Target, a CBS domain-containing protein from Halobacteria (possibly a single domain of it): MLIKEIMTEDFAAVERNETLDRAVRAMLRDDVNHVVVEEGETPSAIITRRKVLHACYQTDSPLSEIPVSGFDRGFEAMIEPNTTALLAVGRIQNSEVSCLPVVDEMEVLGILTKDDIIDNVSNITSDTLRRDDRRSEWTDA

Starting antibody Fv, heavy-chain and light-chain variable domains: VH: EVQLVESGGGLVQPGGSLRLSCAASGFTSGSGRSDWVRQAPGKGLEWVADVKEYKGKAIYNQRFKGRFTLSVDRSKNTLYLQMNSLRAEDTAVYYCARKRRHSERGRYWGQGTLVTVSS VL: DIQMTQSPSSLSASVGDRVTITCKASQDIKYYLAWYQQKPGKAPKLLIYSADELQTGVPSRFSGSGSGTDFTLTISSLQPEDFATYYCQQTTKLSATFGQGTKVEIK

Predicted structure:
């Protein structure tokens, strides 16, 4: 299973010239822990829930006064779309990141989150339990 | 900057086929979602299908199930809509639209191509 | 599929009027709604995305509101160039369906 098959393509985003309250608004509206920073539709960084908390603690400022541009420091790590899910798990475990941008030929195609991995492990487990010898048919599956 | 050019429209008899093309410039290949939207004369907008350009996974309006196929040639940065078993009610202007998947921002529309289905 | 119902289907208004167009979804679409303007013979133009976000280059007299199933497009002071047909579109991951349109005519 390749990460291009499981990645989040419709990730939340915020413009570089906006303030952190807009990023938090996107997190809350989409129920996600991360928001991609863009400049004119070019992704350049990821703001995580943890980075928001750190900024609030360090600056003691309202979210509306903290510029998104302060988080635009590039991607700490990235992964290629043809990487296997197993290798991707290792990258996430070793790097203390909650998600990875999926990049091909300098274009961000999506992001890989821990939830993407968990959701697909559950699907694999469900499909295994549906094999012929264990089929107790839930007909709407 | 970003330009979308539809082509392949024209007059076709009922039961015939057409392939519409949407060539894009100013996009890098393999990003975003693309869709086709049609508008019959004097009528509203009707979504036809969309595709995740990198995965090639298409989702269709159920009204066109089995008759229309959407595909992407990433090397040519071009979208295709193959229309088979055409009917008079398929007469419309067909627009392509392309966007990055994560938002509606930056959605770009072509000028449309007219498809006329009549005997 | 999610059905999108606009009202009114048409309206007449004078320059300077406040115009309100509504759109109702058949199920909860949160804020995944866009508004388009279309003039005769032209491709649709995006006005509002994510229910209330103004697209770059769109005049501030346009605004969107609502969430869940009920949404509103407001033109605070109608201008001669606003004579057009307006469409809402749900933009969830499932499909992308349009409302039937609202034609705004100037008296």
């Amino acid at each position: 299973m390749l990460i291009k098959e499981i990645m989040t393509e419709d990730f939340a985003a915020v413009e570089r010239n906006e303030t952190l309250d807009r990023a938090v608004r996107a997190m809350l509206r989409d129920d996600v822990n991360h928001v991609v920073v863009e400049e004119g539709e070019t992704p350049s960084a990821i703001i995580t829930r943890r980075k928001v908390l750190h900024a609030c603690y360090q600056t003691d400022s309202p979210l509306s006064e903290i510029p998104v541009s302060g988080f635009d420091r590039g991607f700490e790590a990235m992964i290629e779309p043809n990487t296997t899910a197993l290798l991707a798990v290792g990258r996430i475990q070793n790097s203390e990141v909650s998600c990875l941008p999926v990049v091909d030929e300098m274009e961000v195609l999506g992001i890989l989150t821990k939830d993407d991995i968990i959701d697909n492990v559950s699907n694999i487990t469900s499909d295994t339990l549906r094999r012929d010898d264990r089929r107790s048919e839930w007909t709407d599956a | 900057e970003v330009q979308l050019v539809e082509s392949g429209g024209g007059l076709v008899q009922p039961g015939g086929s057409l392939r519409l093309s949407c060539a894009a410039s100013g996009f890098t290949s393999g990003s975003g979602r693309s869709d086709w939207v049609r508008q019959a004369p004097g009528k509203g907008l009707e979504w036809v299908a969309d595709v995740k350009e990198y995965k090639g996974k298409a989702i269709y309006n159920q009204r066109f199930k089995g008759r229309f196929t959407l595909s992407v040639d990433r090397s040519k940065n071009t979208l295709y809509l193959q229309m088979n078993s055409l009917r008079a009610e398929d007469t419309a202007v067909y627009y392509c639209a392309r966007k990055r998947r994560h938002s509606e921002r930056g959605r770009y529309w072509g000028q449309g191509t007219l498809v006329t289905v009549s005997s | 599929d999610i059905q999108m119902t606009q009202s009114p289907s048409s309206l007449s208004a004078s320059v300077g009027d406040r115009v309100t167009i509504t759109c109702k979804a058949s199920q909860d679409i949160k804020y995944y709604l866009a508004w388009y303007q279309q003039k005769p013979g032209k491709a649709p133009k995006l006005l509002i995305y994510s229910a209330d976000e103004l697209q770059t280059g769109v005049p501030s007299r346009f605004s969107g509101s609502g969430s869940g199933t009920d949404f509103t497009l407001t033109i605070s002071s109608l201008q001669p160039e606003d004579f057009a047909t307006y469409y809402c579109q749900q933009t969830t991951k499932l499909s992308a369906t349009f409302g039937q349109g609202t034609k705004v005519e100037i008296k």

Residues are numbered sequentially along each chain, not by an antibody scheme. The structures and binding outcomes here are all predictions, with no measured affinity behind them.

The site is largely acidic. The target's Glu9, Asp10, Glu15, Glu38 and Glu41 face the heavy-chain loops, alongside a patch formed by its Lys4, Pro81 and Leu109. A helical stretch carrying target Arg22, Arg25 and Arg29 supplies positive charge opposite the light chain. Each variant is built on and compared with the template, the best design so far.

## Variant 1

Heavy-chain Y54E is paired with light-chain S50D. Tyr54, in CDR-H2, packs against target Lys4, Pro81 and Leu109, while Ser50, in CDR-L2, makes a backbone hydrogen bond to target Arg29. The variant's predicted affinity is lower than the template's.

No reliable pose emerges. Both new acids could in principle find a basic partner, but glutamate is probably a poor substitute for a ring lying against proline and leucine. Neither change is kept.

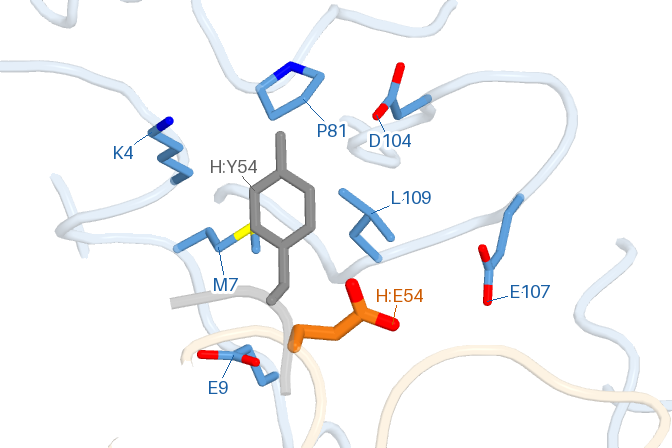
Heavy-chain Y54E near target Lys4, Pro81 and Leu109, with the old side chain gray, the new one orange and target residues blue. Here and below, any dashes link polar atoms that lie close in one sampled model; some don't hold up in repeat predictions, and the text doesn't count them.

## Variant 2

The changes are heavy-chain R101K and light-chain Y31R. Arg101, in CDR-H3, only grazes target Glu9 and Asp10. Tyr31, in CDR-L1, rests on target Arg29 and hydrogen bonds to target Asp30. With these in the binder, computed affinity falls.

The complex cannot be placed with confidence, and the template stands. Arginine for Tyr31 may bring like charges together at target Arg29, though the lysine's part is not separable.

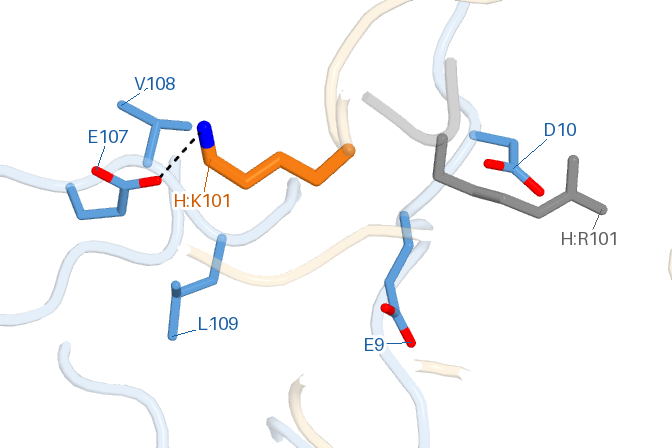
Heavy-chain R101K with target Glu9, Asp10 and Leu109.

## Variant 3

Heavy-chain Y54R replaces the ring on the target's Lys4, Pro81 and Leu109. Light-chain D52E lengthens a CDR-L2 acid that forms salt bridges with target Arg25 and Arg29. The modelled interaction suffers.

The binding mode is uncertain, and both changes are dropped. The new arginine might be repelled by target Lys4, and the longer acid might overshoot its partners.

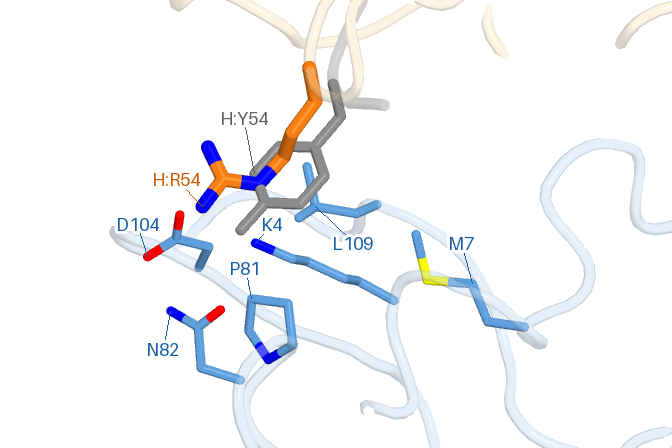
Heavy-chain Y54R, laid onto the template's pose, near target Lys4, Pro81 and Leu109.

## Variant 4

Heavy-chain G30M joins light-chain D52E/E53Q. Gly30, in CDR-H1, hardly reaches target Leu109. Light-chain Asp52 pairs with target Arg25 and Arg29, and Glu53 with target Arg22 and Arg25. Affinity is predicted to be lower than the template's.

There is no dependable structure to inspect. Glutamine removes a negative charge facing the arginine cluster, a plausible cost, but it arrives with two other changes. None is retained.

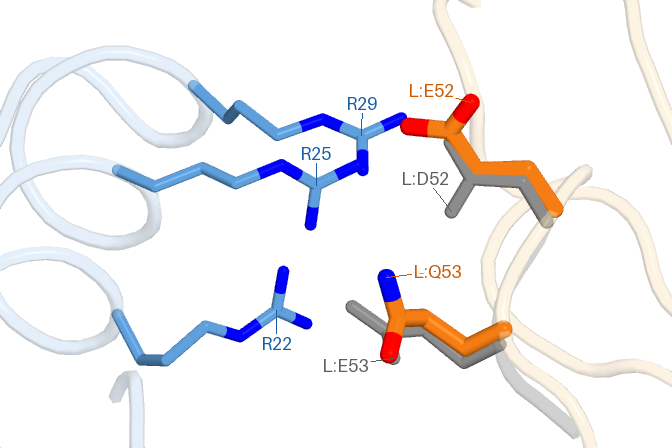
Light-chain D52E/E53Q, laid onto the template's pose, with target Arg22, Arg25 and Arg29.

## Variant 5

Heavy-chain Y54D is made alone, exchanging the ring that lies on target Lys4, Pro81 and Leu109 for a short acid. When it goes in, expected affinity falls.

Again the pose is unresolved, but here the loss belongs to one position. Aspartate probably covers too little of the patch and is costly to shield from water, even with a target lysine nearby. Tyr54 stays.

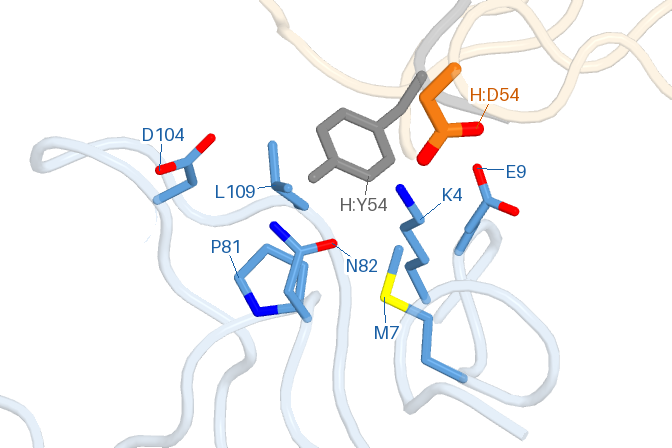
Heavy-chain Y54D with target Lys4, Met7, Pro81 and Leu109.

## Variant 6

This variant combines heavy-chain S31Y/Y54N with light-chain Y31S. Heavy-chain Ser31 brushes target Glu107, Tyr54 covers the patch around target Leu109, and light-chain Tyr31 contacts target Arg29 and Asp30. The predicted interaction suffers.

No convincing arrangement is found, and the template is unchanged. Two packed rings give way to small polar groups, and the tyrosine added elsewhere apparently does not compensate.

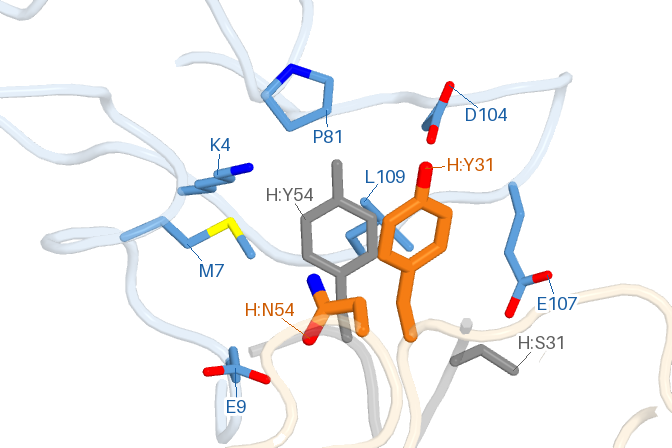
Heavy-chain S31Y/Y54N, laid onto the template's pose, near target Lys4, Pro81, Glu107 and Leu109.

## Variant 7

Heavy-chain K55H comes with light-chain Y31F/Y32R. Lys55, in CDR-H2, lies against target Glu5 and Glu9 and forms a salt bridge with the latter. Tyr31 packs on target Arg29 and hydrogen bonds to target Asp30, which Tyr32 only skims. The variant's computed affinity is higher than the template's.

The pose shifts. Heavy-chain His55 keeps only the Glu5 packing, light-chain Phe31 stays on Arg29 without the hydrogen bond, and light-chain Arg32 lightly touches target Asp10 and Asp30. Heavy-chain Arg105 switches its salt bridge from target Glu15 to Glu18. These contacts do not readily explain the gain, though they suggest that the ring of light-chain Tyr31 matters more than its hydroxyl. All three changes enter the template.

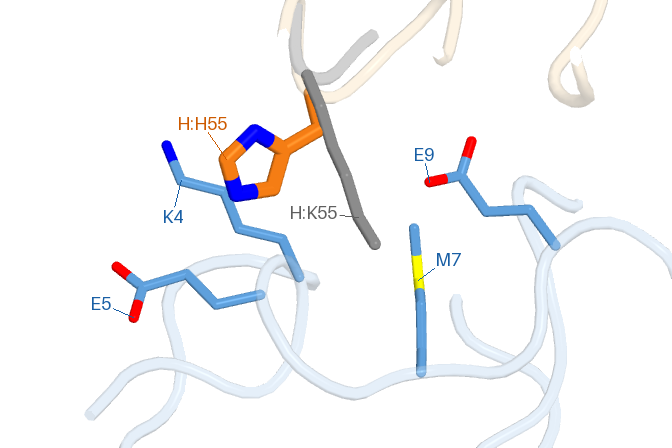
Heavy-chain K55H with target Lys4, Glu5, Met7 and Glu9.

## Variant 8

The single change is heavy-chain R101N. In the current template, Arg101 hydrogen bonds to the backbone of target Glu41. With asparagine there, predicted affinity roughly holds.

Asn101 makes only a glancing contact with target Glu38. Heavy-chain Tyr54 gains packing on target Met7, while heavy-chain Lys52 loses its salt bridge to target Glu9. The arginine seems to contribute little in this pose, or the gains and losses cancel. The template keeps Arg101.

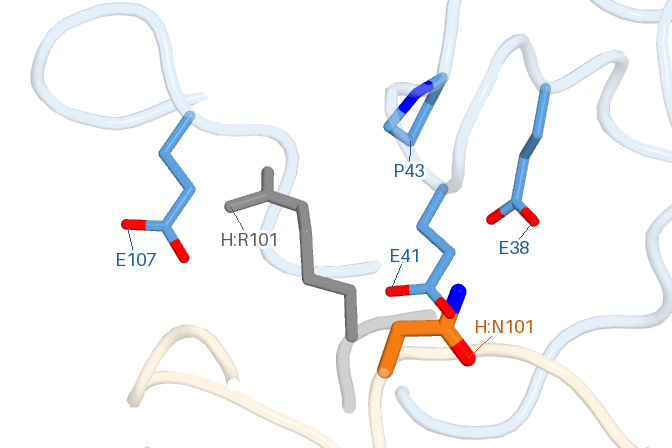
Heavy-chain R101N with target Glu38, Glu41 and Pro43.

## Variant 9

Heavy-chain H102F is paired with light-chain F31P. His102, in CDR-H3, packs against target Phe11, and Phe31 against target Arg29. The modelled interaction suffers.

The pose is too uncertain to read. Proline removes the ring from Arg29 and may distort CDR-L1, while phenylalanine could be too bulky for heavy-chain position 102. Both are discarded.

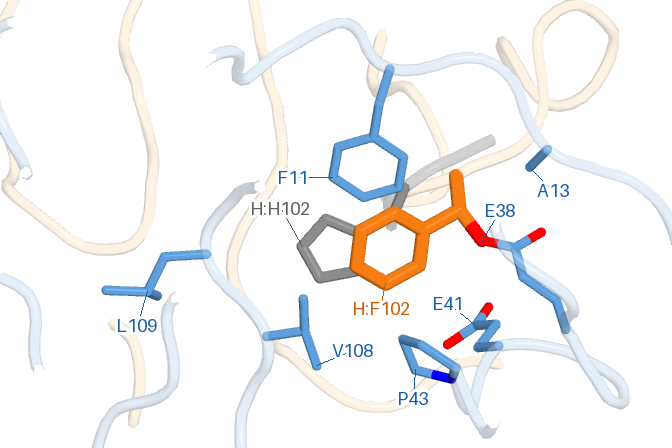
Heavy-chain H102F with target Phe11, Ala13 and Glu38.

## Variant 10

Heavy-chain G32E/R100Y is combined with light-chain E53V. Gly32 sits at the fringe of target Glu9, Arg100 packs and forms a salt bridge with target Glu41, and Glu53 pairs with target Arg22 and Arg25. Predicted affinity is far lower than the template's.

No trustworthy complex results, and nothing carries forward. Each change plausibly worsens the charge match: one puts an acid near an acid, and the other two remove salt-bridging side chains. Their individual shares are unknown.

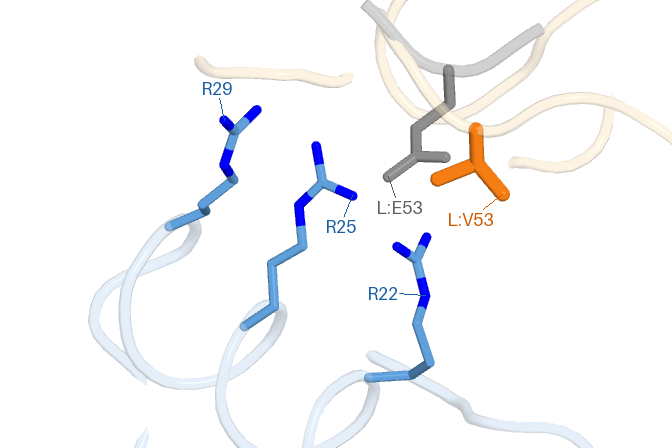
Light-chain E53V with target Arg22, Arg25 and Arg29.

## Variant 11

The changes are heavy-chain G32Y and light-chain R32H. Gly32 has marginal contact with target Glu9, as does Arg32 with target Asp10 and Asp30. With both in place, computed affinity stays about level.

Heavy-chain Tyr32 finds no lasting partner, and light-chain His32 just reaches Asp30. Heavy-chain Arg100 gains a hydrogen bond to the backbone of target Glu41, while heavy-chain Arg105 lets go of target Glu18. Both changed positions appear peripheral in this pose, and the template stays as it is.

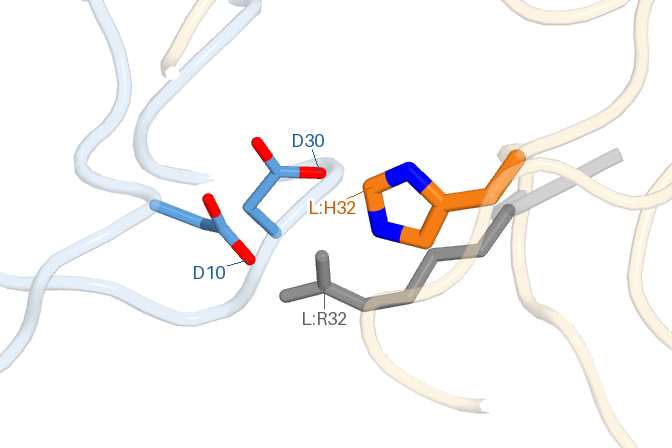
Light-chain R32H with target Asp10 and Asp30.

## Variant 12

This variant is heavy-chain Y54I/R105Y. Tyr54 packs on target Lys4, Pro81 and Leu109 and now also hydrogen bonds to target Asp104. Arg105, in CDR-H3, forms a salt bridge with target Glu18. The interaction is predicted to suffer.

The docking is unsettled, and neither change is adopted. Isoleucine is nonpolar but lacks tyrosine's flat face and hydroxyl, so hydrophobicity alone may not suffice. Losing the arginine's charge could also account for the result.

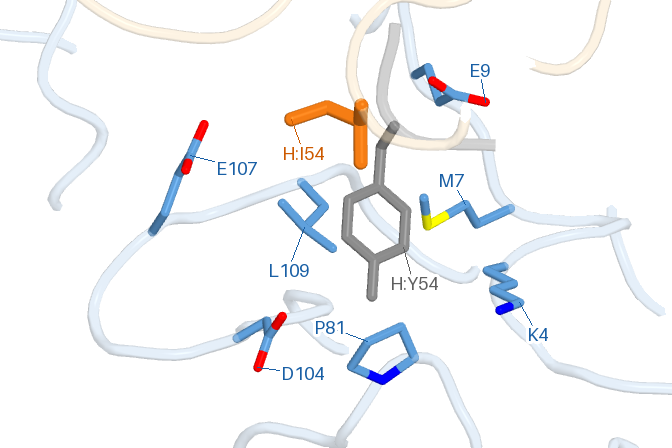
Heavy-chain Y54I with target Lys4, Pro81, Asp104 and Leu109.

## Variant 13

The changes are heavy-chain G30R/H102V. Gly30 scarcely meets target Glu107, and His102 rests on target Phe11. The variant's expected affinity is far higher than the template's.

The pose shifts. Arg30 forms salt bridges with target Asp104 and Glu107, adds backbone hydrogen bonds with both, and packs on Glu107 and Leu109. Val102 pairs backbone to backbone with target Asp10 and Phe11 and packs against target Phe11, Ala12 and Asp30. Elsewhere, heavy-chain Thr28 hydrogen bonds to target Glu41 and heavy-chain Arg33 packs on Asp10. Heavy-chain Lys52 trades its Glu9 salt bridge for a hydrogen bond to the target's Met7 backbone, and heavy-chain Arg105 releases Glu18.

Arginine likely exploits acids that glycine could not engage, while compact, β-branched valine may let CDR-H3 lie close in a strand-like shape. Neither can take sole credit, and both enter the template.

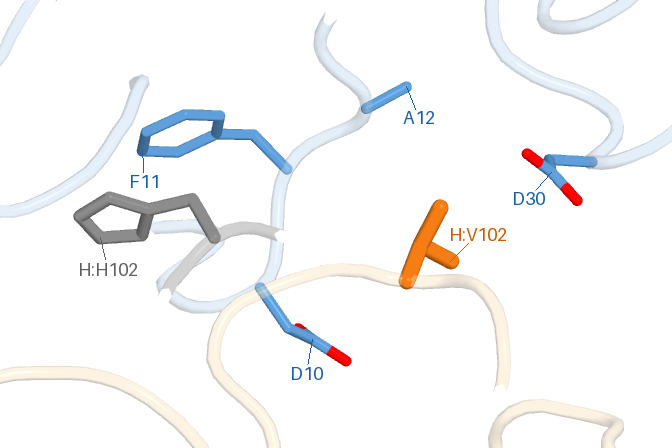
Heavy-chain H102V with target Asp10, Phe11, Ala12 and Asp30, the template laid onto the variant's pose.

## Variant 14

Heavy-chain R30K/R101K comes with light-chain D52P. Arg30 engages target Asp104, Glu107 and Leu109. Arg101 now packs on target Phe11 and pairs with target Glu38, and Asp52 bridges target Arg25 and Arg29. When these changes go in, predicted affinity falls.

Lys30 retains only a backbone hydrogen bond to Glu107. Pro52 has no persistent contact, and light-chain Ser50 loses its hydrogen bond to Arg29. Lys101 keeps its predecessor's contacts and adds target Ala13, so the other two changes are the likelier causes. Lysine seemingly cannot span two acids as a guanidinium group does. The template stands.

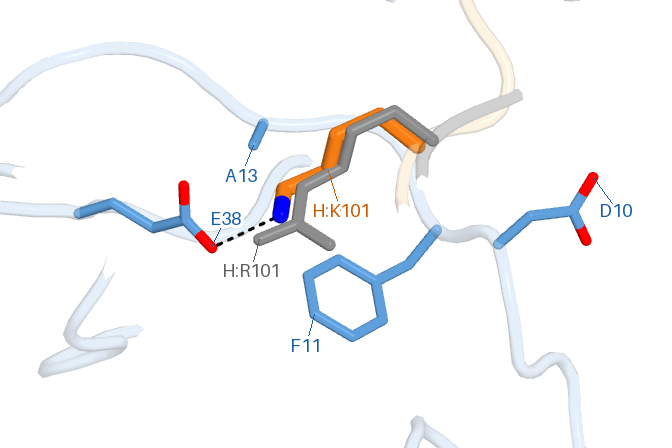
Heavy-chain R101K with target Phe11, Ala13 and Glu38.

## Variant 15

Heavy-chain R101L is paired with light-chain S50K. Arg101 contacts target Phe11 and Glu38, while Ser50 hydrogen bonds to target Asp30 and, through the backbone, to target Arg29. The computed interaction suffers.

The pose moves, and Leu101 lies against target Glu9 instead. Lys50 keeps the backbone bond and forms a salt bridge with Asp30, but heavy-chain Ser31 and Gly32 lose their hold on Glu9, and Ser31 its bond to the target's Leu109 backbone. The new salt bridge apparently cannot offset these losses, whichever change causes them. Both are dropped.

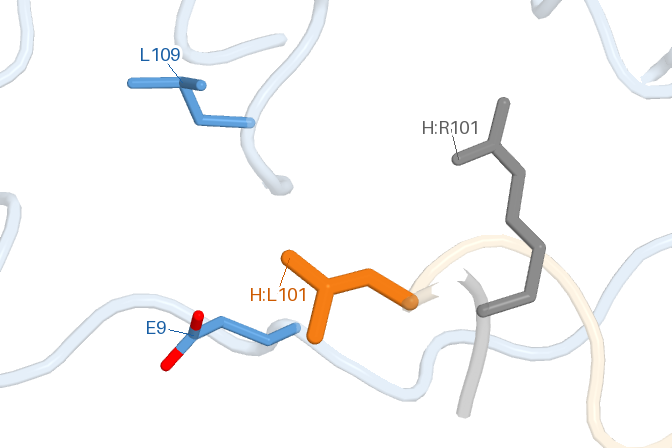
Heavy-chain R101L with target Glu9 and Leu109, the template laid onto the variant's pose.

## Variant 16

Heavy-chain R101Y alone replaces the arginine that packs on target Phe11 and forms a salt bridge with target Glu38. Predicted affinity is higher than the template's.

Tyr101 packs against target Phe11, Ala13 and Glu38 and hydrogen bonds to Glu38. Heavy-chain Arg105 gains a salt bridge with target Glu15 and a hydrogen bond to the Ala13 backbone, while heavy-chain Arg100 loses its salt bridge with target Glu41. Broad packing plus a polar tip seems to suit this spot better than charge does. The change is kept.

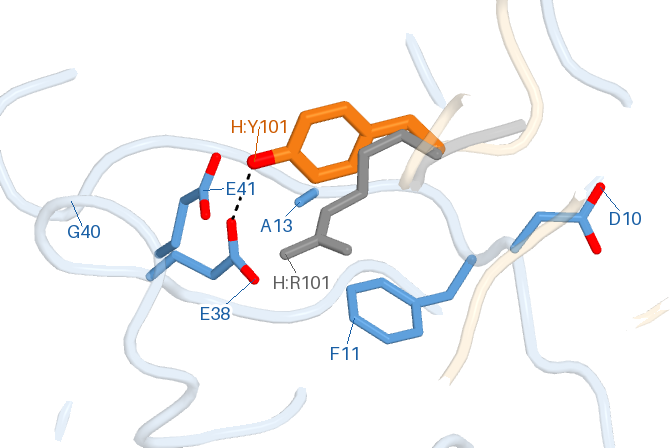
Heavy-chain R101Y with target Phe11, Ala13 and Glu38.

## The resulting design

Variant 16 is the best design overall: VH: EVQLVESGGGLVQPGGSLRLSCAASGFTSRSGRSDWVRQAPGKGLEWVADVKEYHGKAIYNQRFKGRFTLSVDRSKNTLYLQMNSLRAEDTAVYYCARKRYVSERGRYWGQGTLVTVSS VL: DIQMTQSPSSLSASVGDRVTITCKASQDIKFRLAWYQQKPGKAPKLLIYSADELQTGVPSRFSGSGSGTDFTLTISSLQPEDFATYYCQQTTKLSATFGQGTKVEIK

It carries heavy-chain G30R/K55H/R101Y/H102V and light-chain Y31F/Y32R. Its interface is modelled with confidence, and its predicted binding is far better than the starting antibody's.

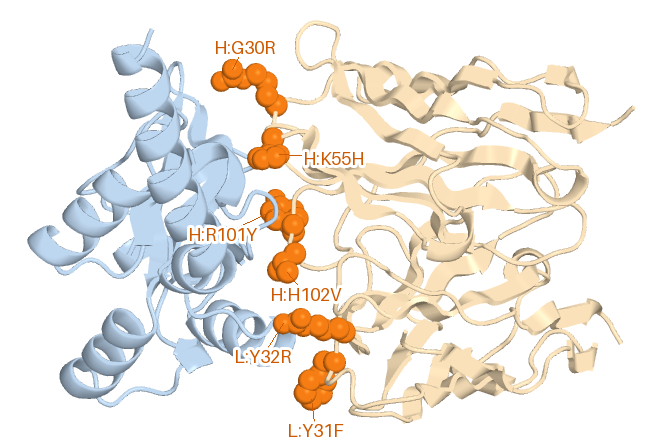
The final complex, with the target pale blue, the binder pale orange and side chains that differ from the start as orange spheres.

## What the target wants

In the heavy chain, the predictions favor arginine at position 30 for target Asp104 and Glu107, together with a compact valine at 102 whose backbone pairs with target Asp10 and Phe11. They favor tyrosine at 101 against target Phe11, Ala13 and Glu38, and tyrosine at 54, which ends up on target Lys4, Met7 and Leu109. These two tyrosines have support from single changes. Heavy-chain Arg100 and Arg105 add salt bridges to target Glu38 and Glu15.

In the light chain, the predictions favor acids at 52 and 53 facing target Arg22, Arg25 and Arg29, and an aromatic ring at 31 on Arg29. Light-chain Lys30 and Arg32 pair with target Asp31 in the final model.

They argue against small or charged replacements for heavy-chain Tyr54 and, from combined changes only, against lysine at heavy-chain 30, removing the light-chain acids or ring, and proline at light-chain 31 or 52. Even on this acidic surface, the modelled benefit of a positive charge depends on how well the side chain fits.